# Nanobody variants against a bacterial anti-sigma factor antagonist

The target was a bacterial anti-sigma factor antagonist: MKTTFKEEEKNFVMYFEGRLDTAASAEVEKSMAPLYECSGHDIILDCTALEYISSSGLRLFLGLLKAAKPKGSHVYLRNMNEDLRQVFAMTGFINLFEFI

The starting nanobody was: EVQLLESGGGEVQPGGSLRLSCAASGFTIGGASMSWYRQAPGKQREWVSTITGDGYEAYAESVKGRFTISRDNAKNTLYLQMSSLRAEDTAVYYCAAYNIDRALALYRAGGPYTYWGQGTLVTVKP

Computed backbone of the complex, before any changes:
């Protein structure tokens, strides 16, 4: 599991590559720390290369969403594949996030 | 085994209020994500609100500021407090419960991942 953080014009972008499973979650949580300083930016979680997400991974995305809301930052899930979108639908999270 | 039973529906005048309840059995709602959906006659089922296991609340734009989702873990019951009701809120309201771990397991093996109640009818008179 590899993450890459990039600051673009109005966005913080994090790229997720591989499997966000329970074993990877602690390391990914640490790498997400820059996203929590999101005031003045929106957040894009780029899922182009994301292959799998566990319940721990879903909770990391939800934790970020909860932190971004009072700061006025929107969280977008970009390029999530159909299988993973089904995971969000079946877990009830699909209506909480914006997909692009 | 898992059952969700909605109640609290009825007829109400525009501007009125109702509280819907969804009593769960065979399933502990604490720590789970739960939602309300509604279906008006001849329409597709639409999402109304979700509360997550750790208490994050989200609402469809059409009900934001008028509806409040909540739960009582001691009573194992989900609520939807509806106020400022309008004719377009007329629908059968359903609660839904999600088991994230079961959904992830069953997705790869197939099968149902969401539990639904039977629904309770809310009618807002014109």
């Amino acid at each position: 599991m590899k993450t890459t953080f990039k600051e673009e014009e109005k966005n913080f972008v994090m790229y997720f590559e591989g499997r966000l499973d329970t074993a990877a979650s602690a390391e990914v949580e640490k790498s997400m720390a820059p996203l929590y300083e999101c005031s003045g930016h929106d957040i894009i979680l780029d899922c182009t290369a994301l292959e799998y997400i566990s319940s721990s991974g879903l909770r990391l995305f939800l934790g970020l969403l909860k932190a971004a809301k009072p700061k006025g930052s929107h969280v977008y899930l970009r390029n999530m594949n159909e299988d993973l979108r089904q995971v969000f639908a079946m877990t009830g999270f699909i209506n909480l996030f914006e997909f692009i | 085994e898992v059952q969700l039973l909605e109640s609290g529906g009825g007829e109400v005048q525009p501007g009125g209020s109702l509280r819907l309840s969804c009593a769960a059995s065979g399933f502990t709602i604490g720590g789970a994500s739960m939602s309300w959906y509604r279906q008006a006659p001849g329409k597709q089922r639409e999402w109304v609100s979700t509360i997550t296991g750790d208490g994050y609340e989200a609402y469809a734009e059409s009900v934001k500021g008028r509806f409040t989702i909540s739960r009582d873990n001691a009573k194992n019951t989900l609520y939807l407090q509806m106020s400022s009701l309008r004719a377009e809120d007329t629908a059968v309201y359903y609660c839904a419960a999600y088991n994230i771990d079961r959904a992830l397991a069953l997705y790869r093996a197939g099968g149902p991942y969401t539990y639904w109640g039977q629904g309770t009818l809310v009618t807002v008179k014109p």

All structures and binding outcomes here were predicted computationally, and none has been measured.

Variant 1. The G53Y variant was predicted to bind more tightly than the starting design. Glycine at this CDR2 position had no consistent contact with the target, whereas tyrosine lay against target residues R59 and L62. Its ring probably covered helix surface that glycine had left bare. This variant became the baseline.

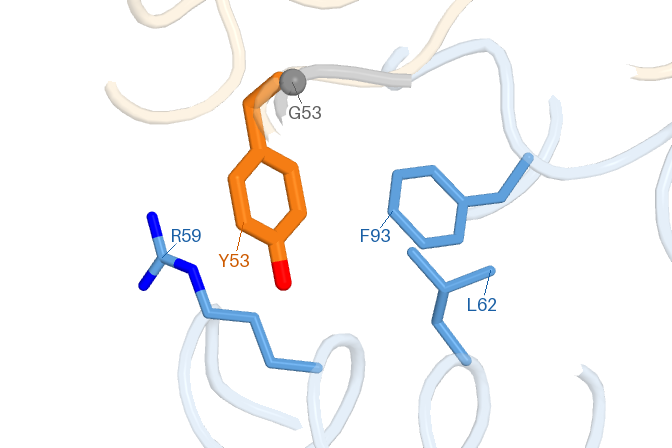
G53Y beside target R59, L62 and F93, with the old side chain gray, the new one orange and target residues blue. Throughout, dashed lines are the polar contacts of just the one model drawn; the text counts only contacts that most of the models share.

Variant 2. The prediction for Y56E placed it below the baseline. The CDR2 tyrosine had rested on target L62, L65 and K66, and glutamate traded those contacts for a salt bridge to target K69. The charge pair apparently could not replace a ring lying across nonpolar surface, so Y56 stayed.

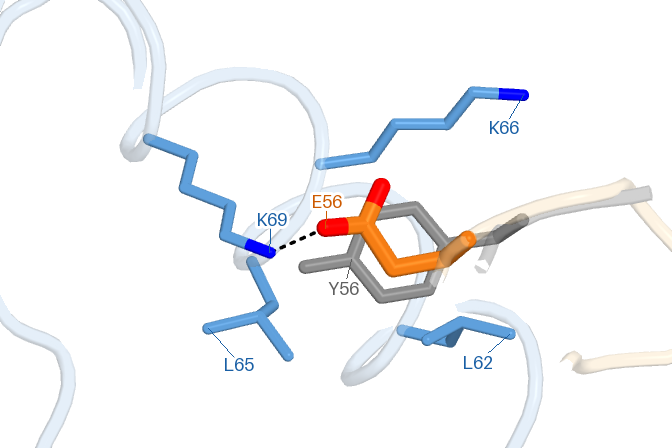
Y56E with target L62, L65, K66 and K69.

Variant 3. With Y53V, predicted affinity fell sharply. The tyrosine had covered target R59 and L62, and with valine the nanobody could no longer be placed reliably on the target. A short, branched side chain probably lacked the reach of the ring. Y53 was kept.

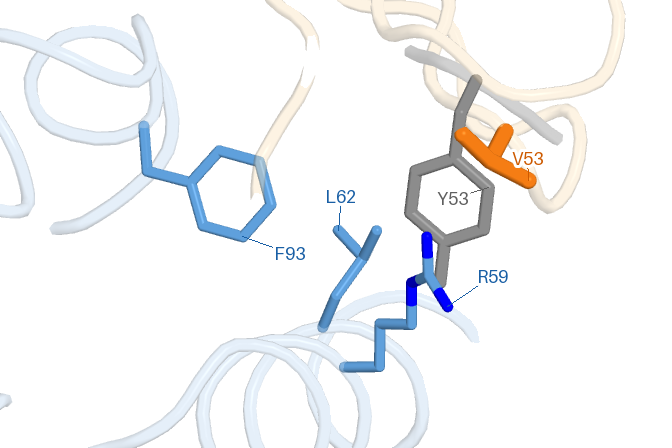
Y53V with target R59, L62 and F93.

Variant 4. Pairing Y53V with I100H was computed to be strongly unfavorable for binding. In the baseline, Y53 met target R59 and L62, while I100 in CDR3 touched target T91. The variant had no dependable binding pose and was dropped. Since Y53V alone had already caused a large loss, this said little about the histidine.

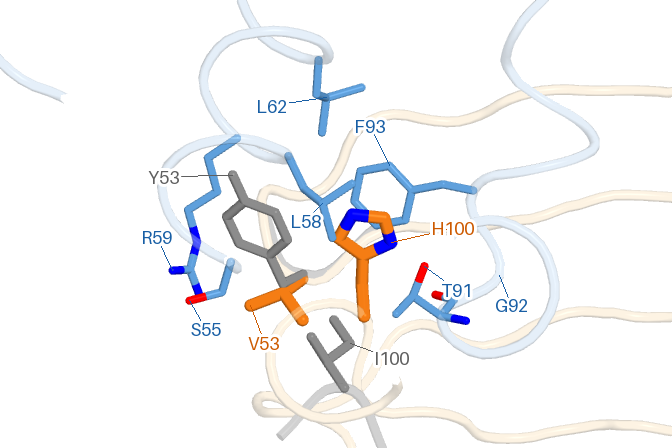
I100H and Y53V laid onto the earlier design's pose, near target S55, R59, L62, T91 and F93.

Variant 5. The variant carrying Y53R and Y98R was predicted to bind far less tightly than the baseline, which stood. It removed the CDR2 ring on target R59 and L62 and the CDR3 ring on target T91 and G92, and its own placement was uncertain. An arginine near target R59 might be repelled, but the two mutations' effects could not be separated.

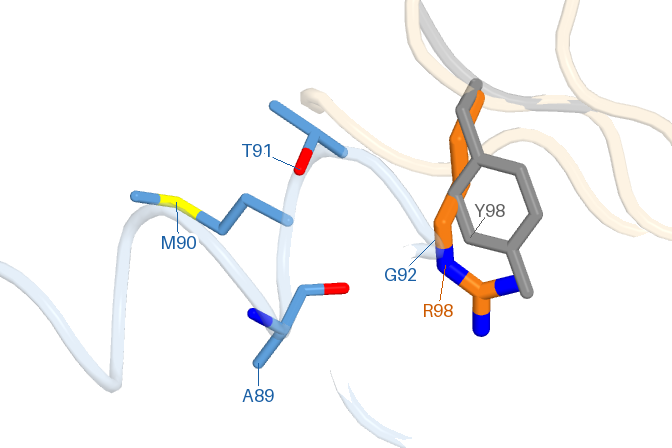
Y98R laid onto the earlier design's pose, near target A89, M90, T91 and G92.

Variant 6. Modelling put I100T level with the baseline. Threonine kept the isoleucine's contact with target T91 and added target S55. Elsewhere in CDR3, Y107 picked up target M90 while L104 lost target L58. A smaller, more polar branched residue seemed tolerable in this setting, but I100 was retained.

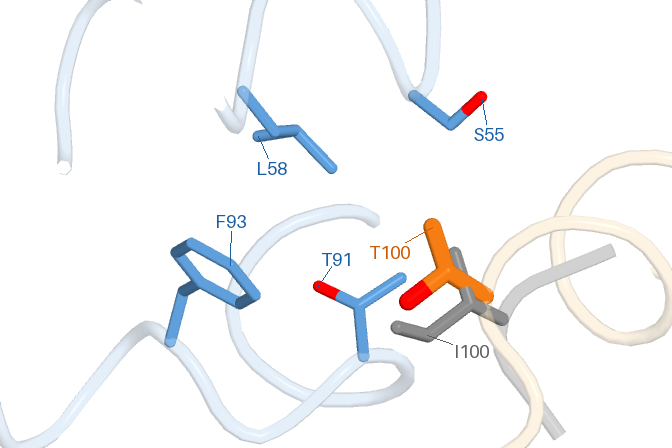
I100T with target S55, L58, T91 and F93.

Variant 7. As a result of D54G and Y113N, expected affinity dropped steeply. D54 in CDR2 had formed a salt bridge with target K66, and Y113 in CDR3 had leaned on target M90. No trustworthy pose emerged for the variant. Losing the charge, the ring or both could have been responsible, and neither mutation was kept.

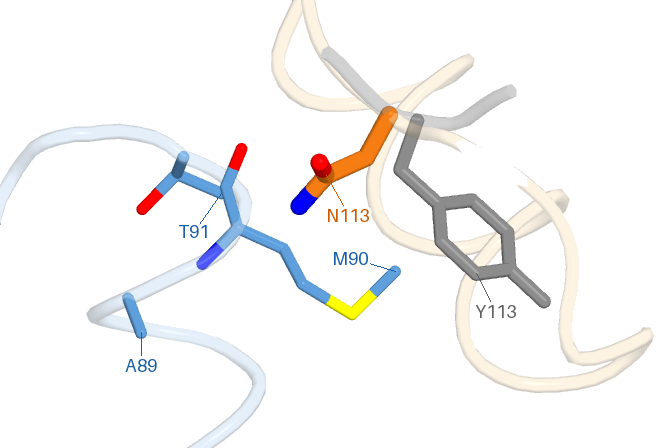
Y113N with target A89, M90 and T91.

Variant 8. Y56F was predicted to be neutral for binding. Phenylalanine preserved the tyrosine's contacts with target L62, L65 and K66 and also reached target K69. Together with the Y56E result, this suggested that the ring mattered here and its hydroxyl was dispensable. The baseline did not change.

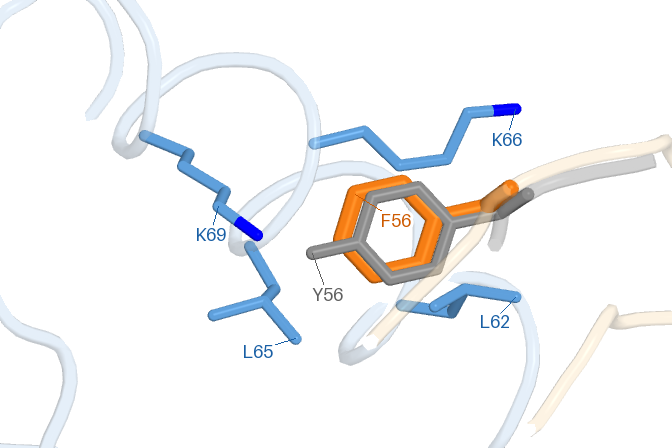
Y56F with target L62, L65, K66 and K69.

Variant 9. The L106R variant was modelled as binding about as tightly as the baseline. The CDR3 leucine had touched target V87, while arginine found no lasting partner. Meanwhile, binder I100 gained contacts with target S55 and F93, and binder D101 hydrogen-bonded to that same serine, perhaps offsetting the loss. The mutation was not carried forward.

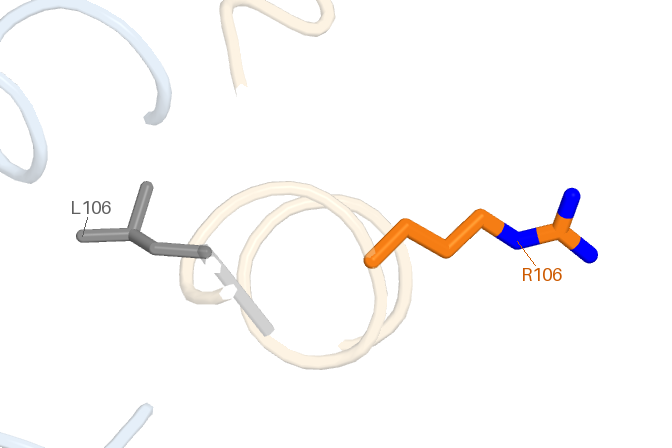
L106R, with the old binder laid onto the new pose and no target residue close enough to draw.

Variant 10. The prediction for Y53K with Y56Q placed the pair far below the baseline. These CDR2 tyrosines had together covered target R59, L62, L65 and K66, and without them the binding geometry was unresolved. Flexible polar chains were probably poor substitutes for flat rings, in keeping with the earlier single mutations. Both tyrosines stayed.

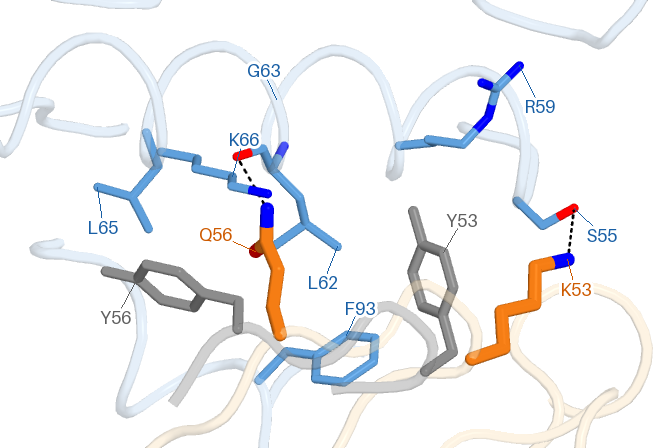
Y56Q and Y53K near target R59, L62, L65, K66 and F93.

Variant 11. With T52R and Y98F, computed affinity decreased greatly. T52 in CDR2 had sat against target L62, and Y98 against target T91 and G92. A long, charged arginine may have fitted badly beside the leucine, but with no reliable pose, a cost from losing the tyrosine hydroxyl could not be excluded. The pair was set aside.

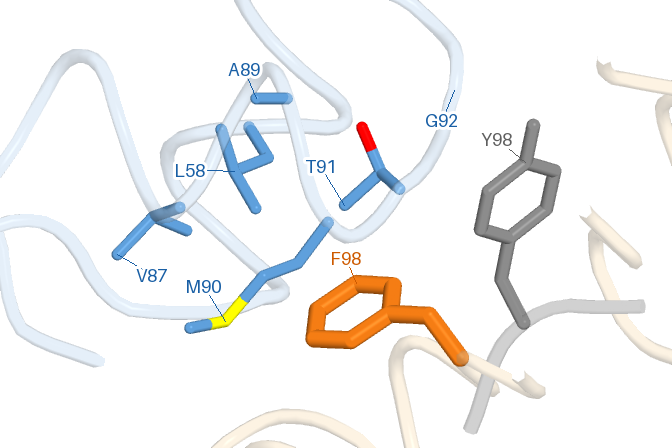
Y98F near target A89, M90, T91 and G92.

Variant 12. S33T was favorable for predicted binding. The CDR1 serine had only grazed target T91 and F93, whereas threonine settled against G92, the target loop residue between them. Glycine leaves its backbone accessible, and the added methyl group plausibly made a closer fit there. S33T joined G53Y in the baseline.

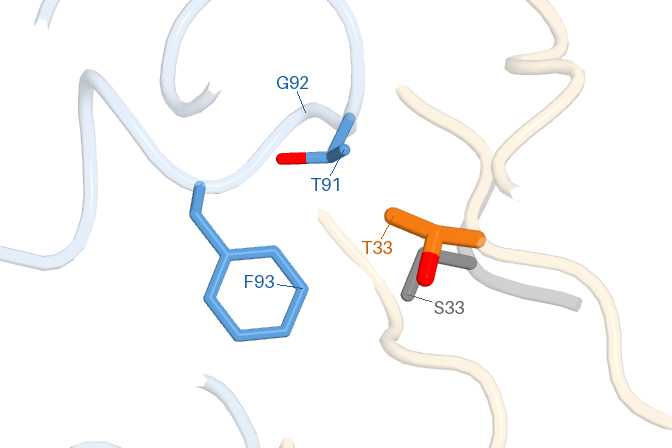
S33T with target T91, G92 and F93.

Variant 13. The variant combining A32Y and Y56F was predicted to bind more tightly than the baseline. F56 again kept target L62, L65 and K66 and added K69, while binder I100 gained target R59. Position 32 in CDR1 made no stable target contact as either alanine or tyrosine. Y56F had been neutral earlier, so an indirect effect of Y32 was possible, but A32Y was never tried alone and the contacts did not clearly explain the gain. Both mutations entered the baseline.

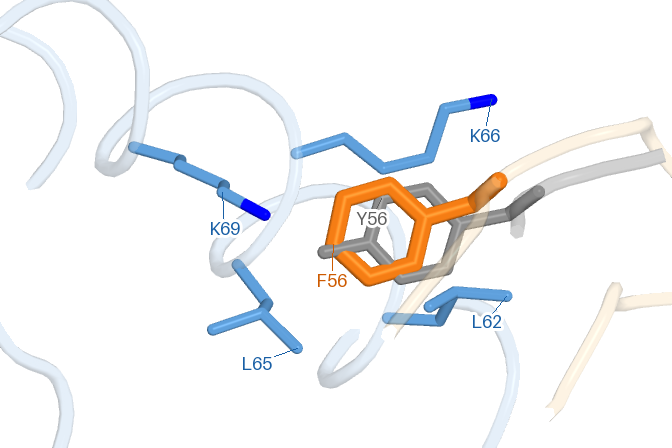
Y56F beside target L62, L65, K66 and K69.

Variant 14. Modelling ranked Y98F with A103L below the baseline. F98 held on to target T91 and G92 and added M90, while binder position 103 moved from target M90 to S54, S55 and V87. Other CDR3 contacts changed too: L106 gained target M90, Y107 left target Q86 for Y52 and the I53 backbone, I100 lost target T91, and D101 lost its hydrogen bond to target S55. The larger leucine may have rearranged the loop, though neither mutation was isolated. Both were dropped.

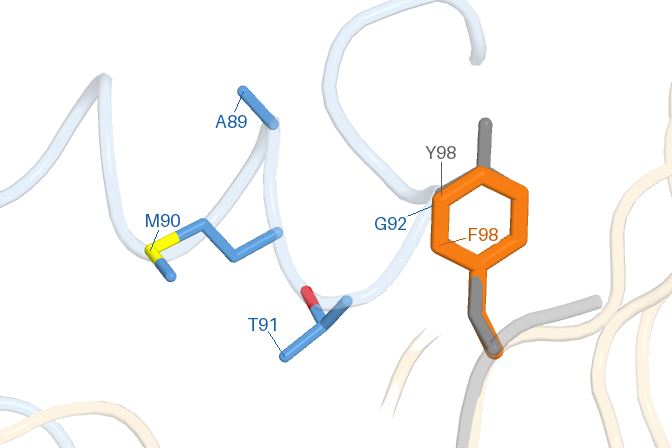
Y98F with target A89, M90, T91 and G92.

Variant 15. As a result of Y53H, predicted affinity decreased. In this baseline, the tyrosine hydrogen-bonded to target R59 and nestled against R59, L62 and F93. Histidine merely brushed target L62. Its smaller, more polar ring seemed unable to span the same patch, so Y53 remained.

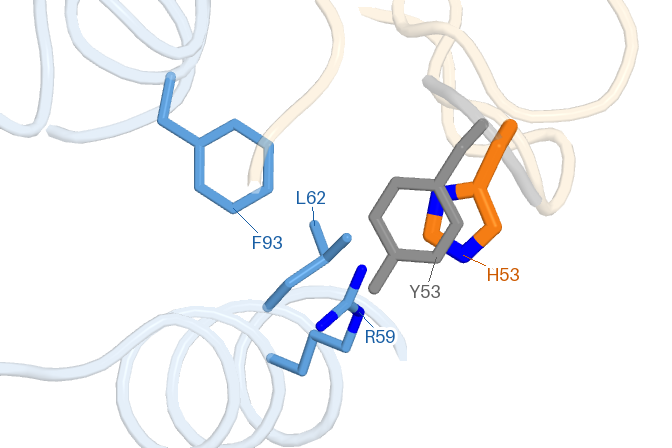
Y53H with target R59, L62 and F93.

Variant 16. L104A was computed to be unfavorable for binding. The CDR3 leucine had pressed against target V87, but alanine made only glancing contact with target S55, V87 and T91. Binder D54 also lost its packing against target K66. A methyl group was probably too small to cover the valine, and L104 was kept.

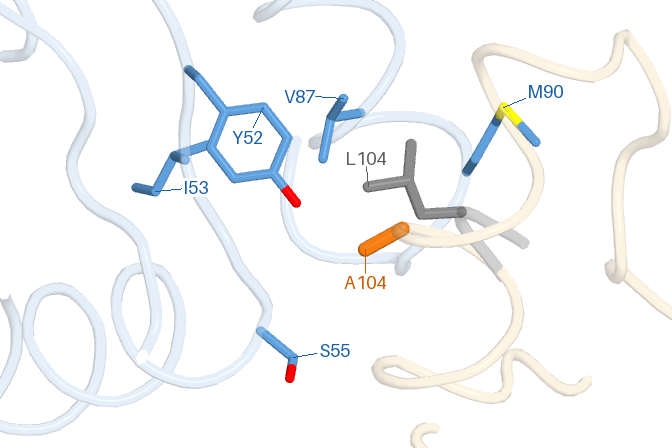
L104A with target Y52, I53, S55, V87 and M90.

Variant 17. The T50V variant was predicted to bind less tightly than the baseline. Threonine and valine both met target L96 from this CDR2 position, and binder F56 even gained a contact with that leucine, so the contacts did not explain the loss. The two side chains have similar shapes, which hinted at a role for the hydroxyl. T50 stayed.

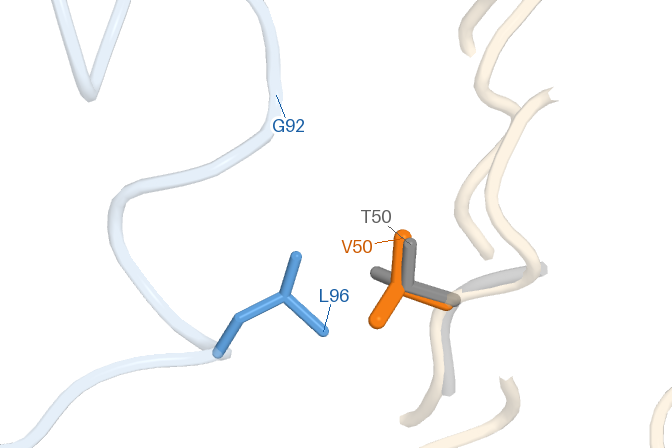
T50V with target G92 and L96.

Variant 18. The prediction for I100S put it below the baseline. By now the isoleucine touched target S55, L58, R59, T91 and F93, whereas serine only skimmed S55 and T91. Binder D101 lost its hydrogen bond to target S55, and binder D54 its packing on target K66. Threonine may have been tolerated earlier because it retained a branch, or because position 100 was less engaged in that baseline. I100 was kept.

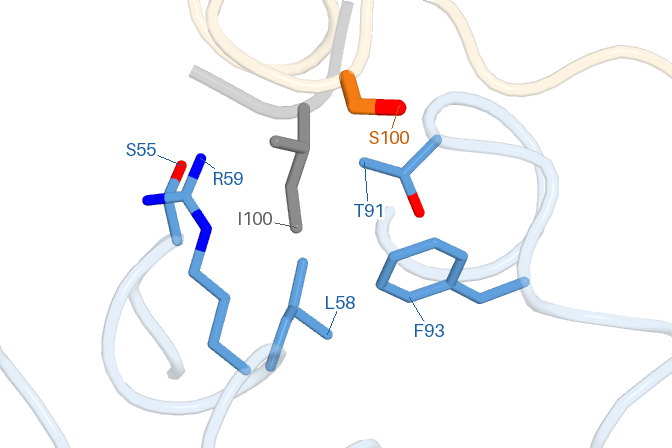
I100S with target S55, L58, R59, T91 and F93.

Variant 19. With T50L and T52F, expected affinity fell a long way. The threonines had rested on target L96 and L62, respectively. In a shifted pose, L50 met target F93, and F52 spread over target S55, L58, R59, L62 and F93. Binder Y53 gave up target R59, L62 and F93 for S55, while framework Y37 and W47 found the target's G92 backbone and L96. The combined bulk apparently pushed Y53 off its patch, and the pair was rejected.

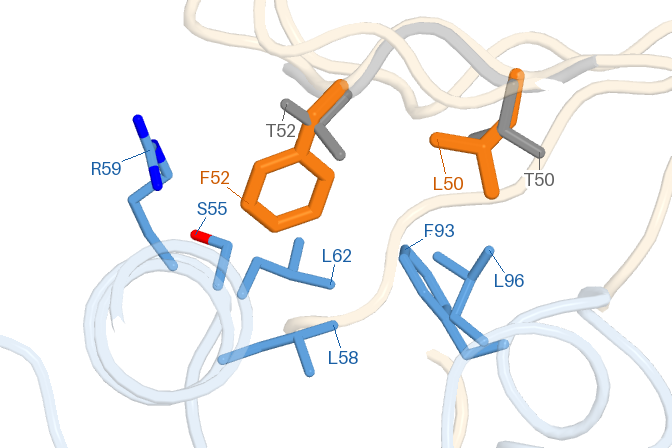
T52F and T50L, with the old binder laid onto the new pose, near target S55, L58, R59, L62, F93 and L96.

The best design overall was variant 13, carrying A32Y, S33T, G53Y and Y56F. It was predicted to bind far better than the start, with a confidently modelled interface.

Its sequence was: EVQLLESGGGEVQPGGSLRLSCAASGFTIGGYTMSWYRQAPGKQREWVSTITYDGFEAYAESVKGRFTISRDNAKNTLYLQMSSLRAEDTAVYYCAAYNIDRALALYRAGGPYTYWGQGTLVTVKP

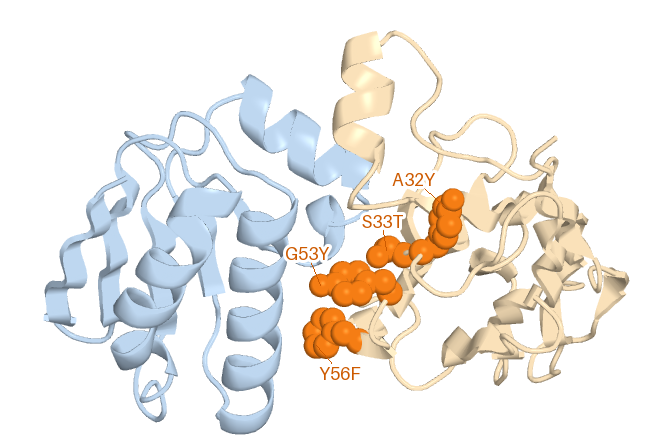
The final complex, with the target pale blue, the binder pale orange and side chains that differ from the start as orange spheres.

For this target, the predictions favored aromatic CDR2 side chains against the helix running through target R59, L62 and K66. Binder position 53 did best as tyrosine, which offered both a broad ring and a hydrogen bond, while position 56 accepted tyrosine or phenylalanine. Around them, the preferred design kept compact threonines at 50 and 52 and an aspartate at 54 paired with target K66. In CDR1, threonine at 33 suited target G92, and Y32 was present without a direct contact.

In CDR3, the predictions favored nonpolar bulk at I100, beside target L58 and F93, and at L104, on target V87. The best model also placed binder Y98 over target T91 and G92, binder D101 by target S55 and R59, and binder A103, Y107 and Y113 around target M90. Framework Y37 and W47 met target N95. Those residues were not tested individually, and position 106 tolerated arginine.

The predictions argued against shrinking binder position 53, putting glutamate at 56 or valine at 50, trimming 100 to serine or 104 to alanine, and enlarging 50 and 52 together. New contacts did not improve predicted binding when they came at the expense of the aromatic packing around target L62.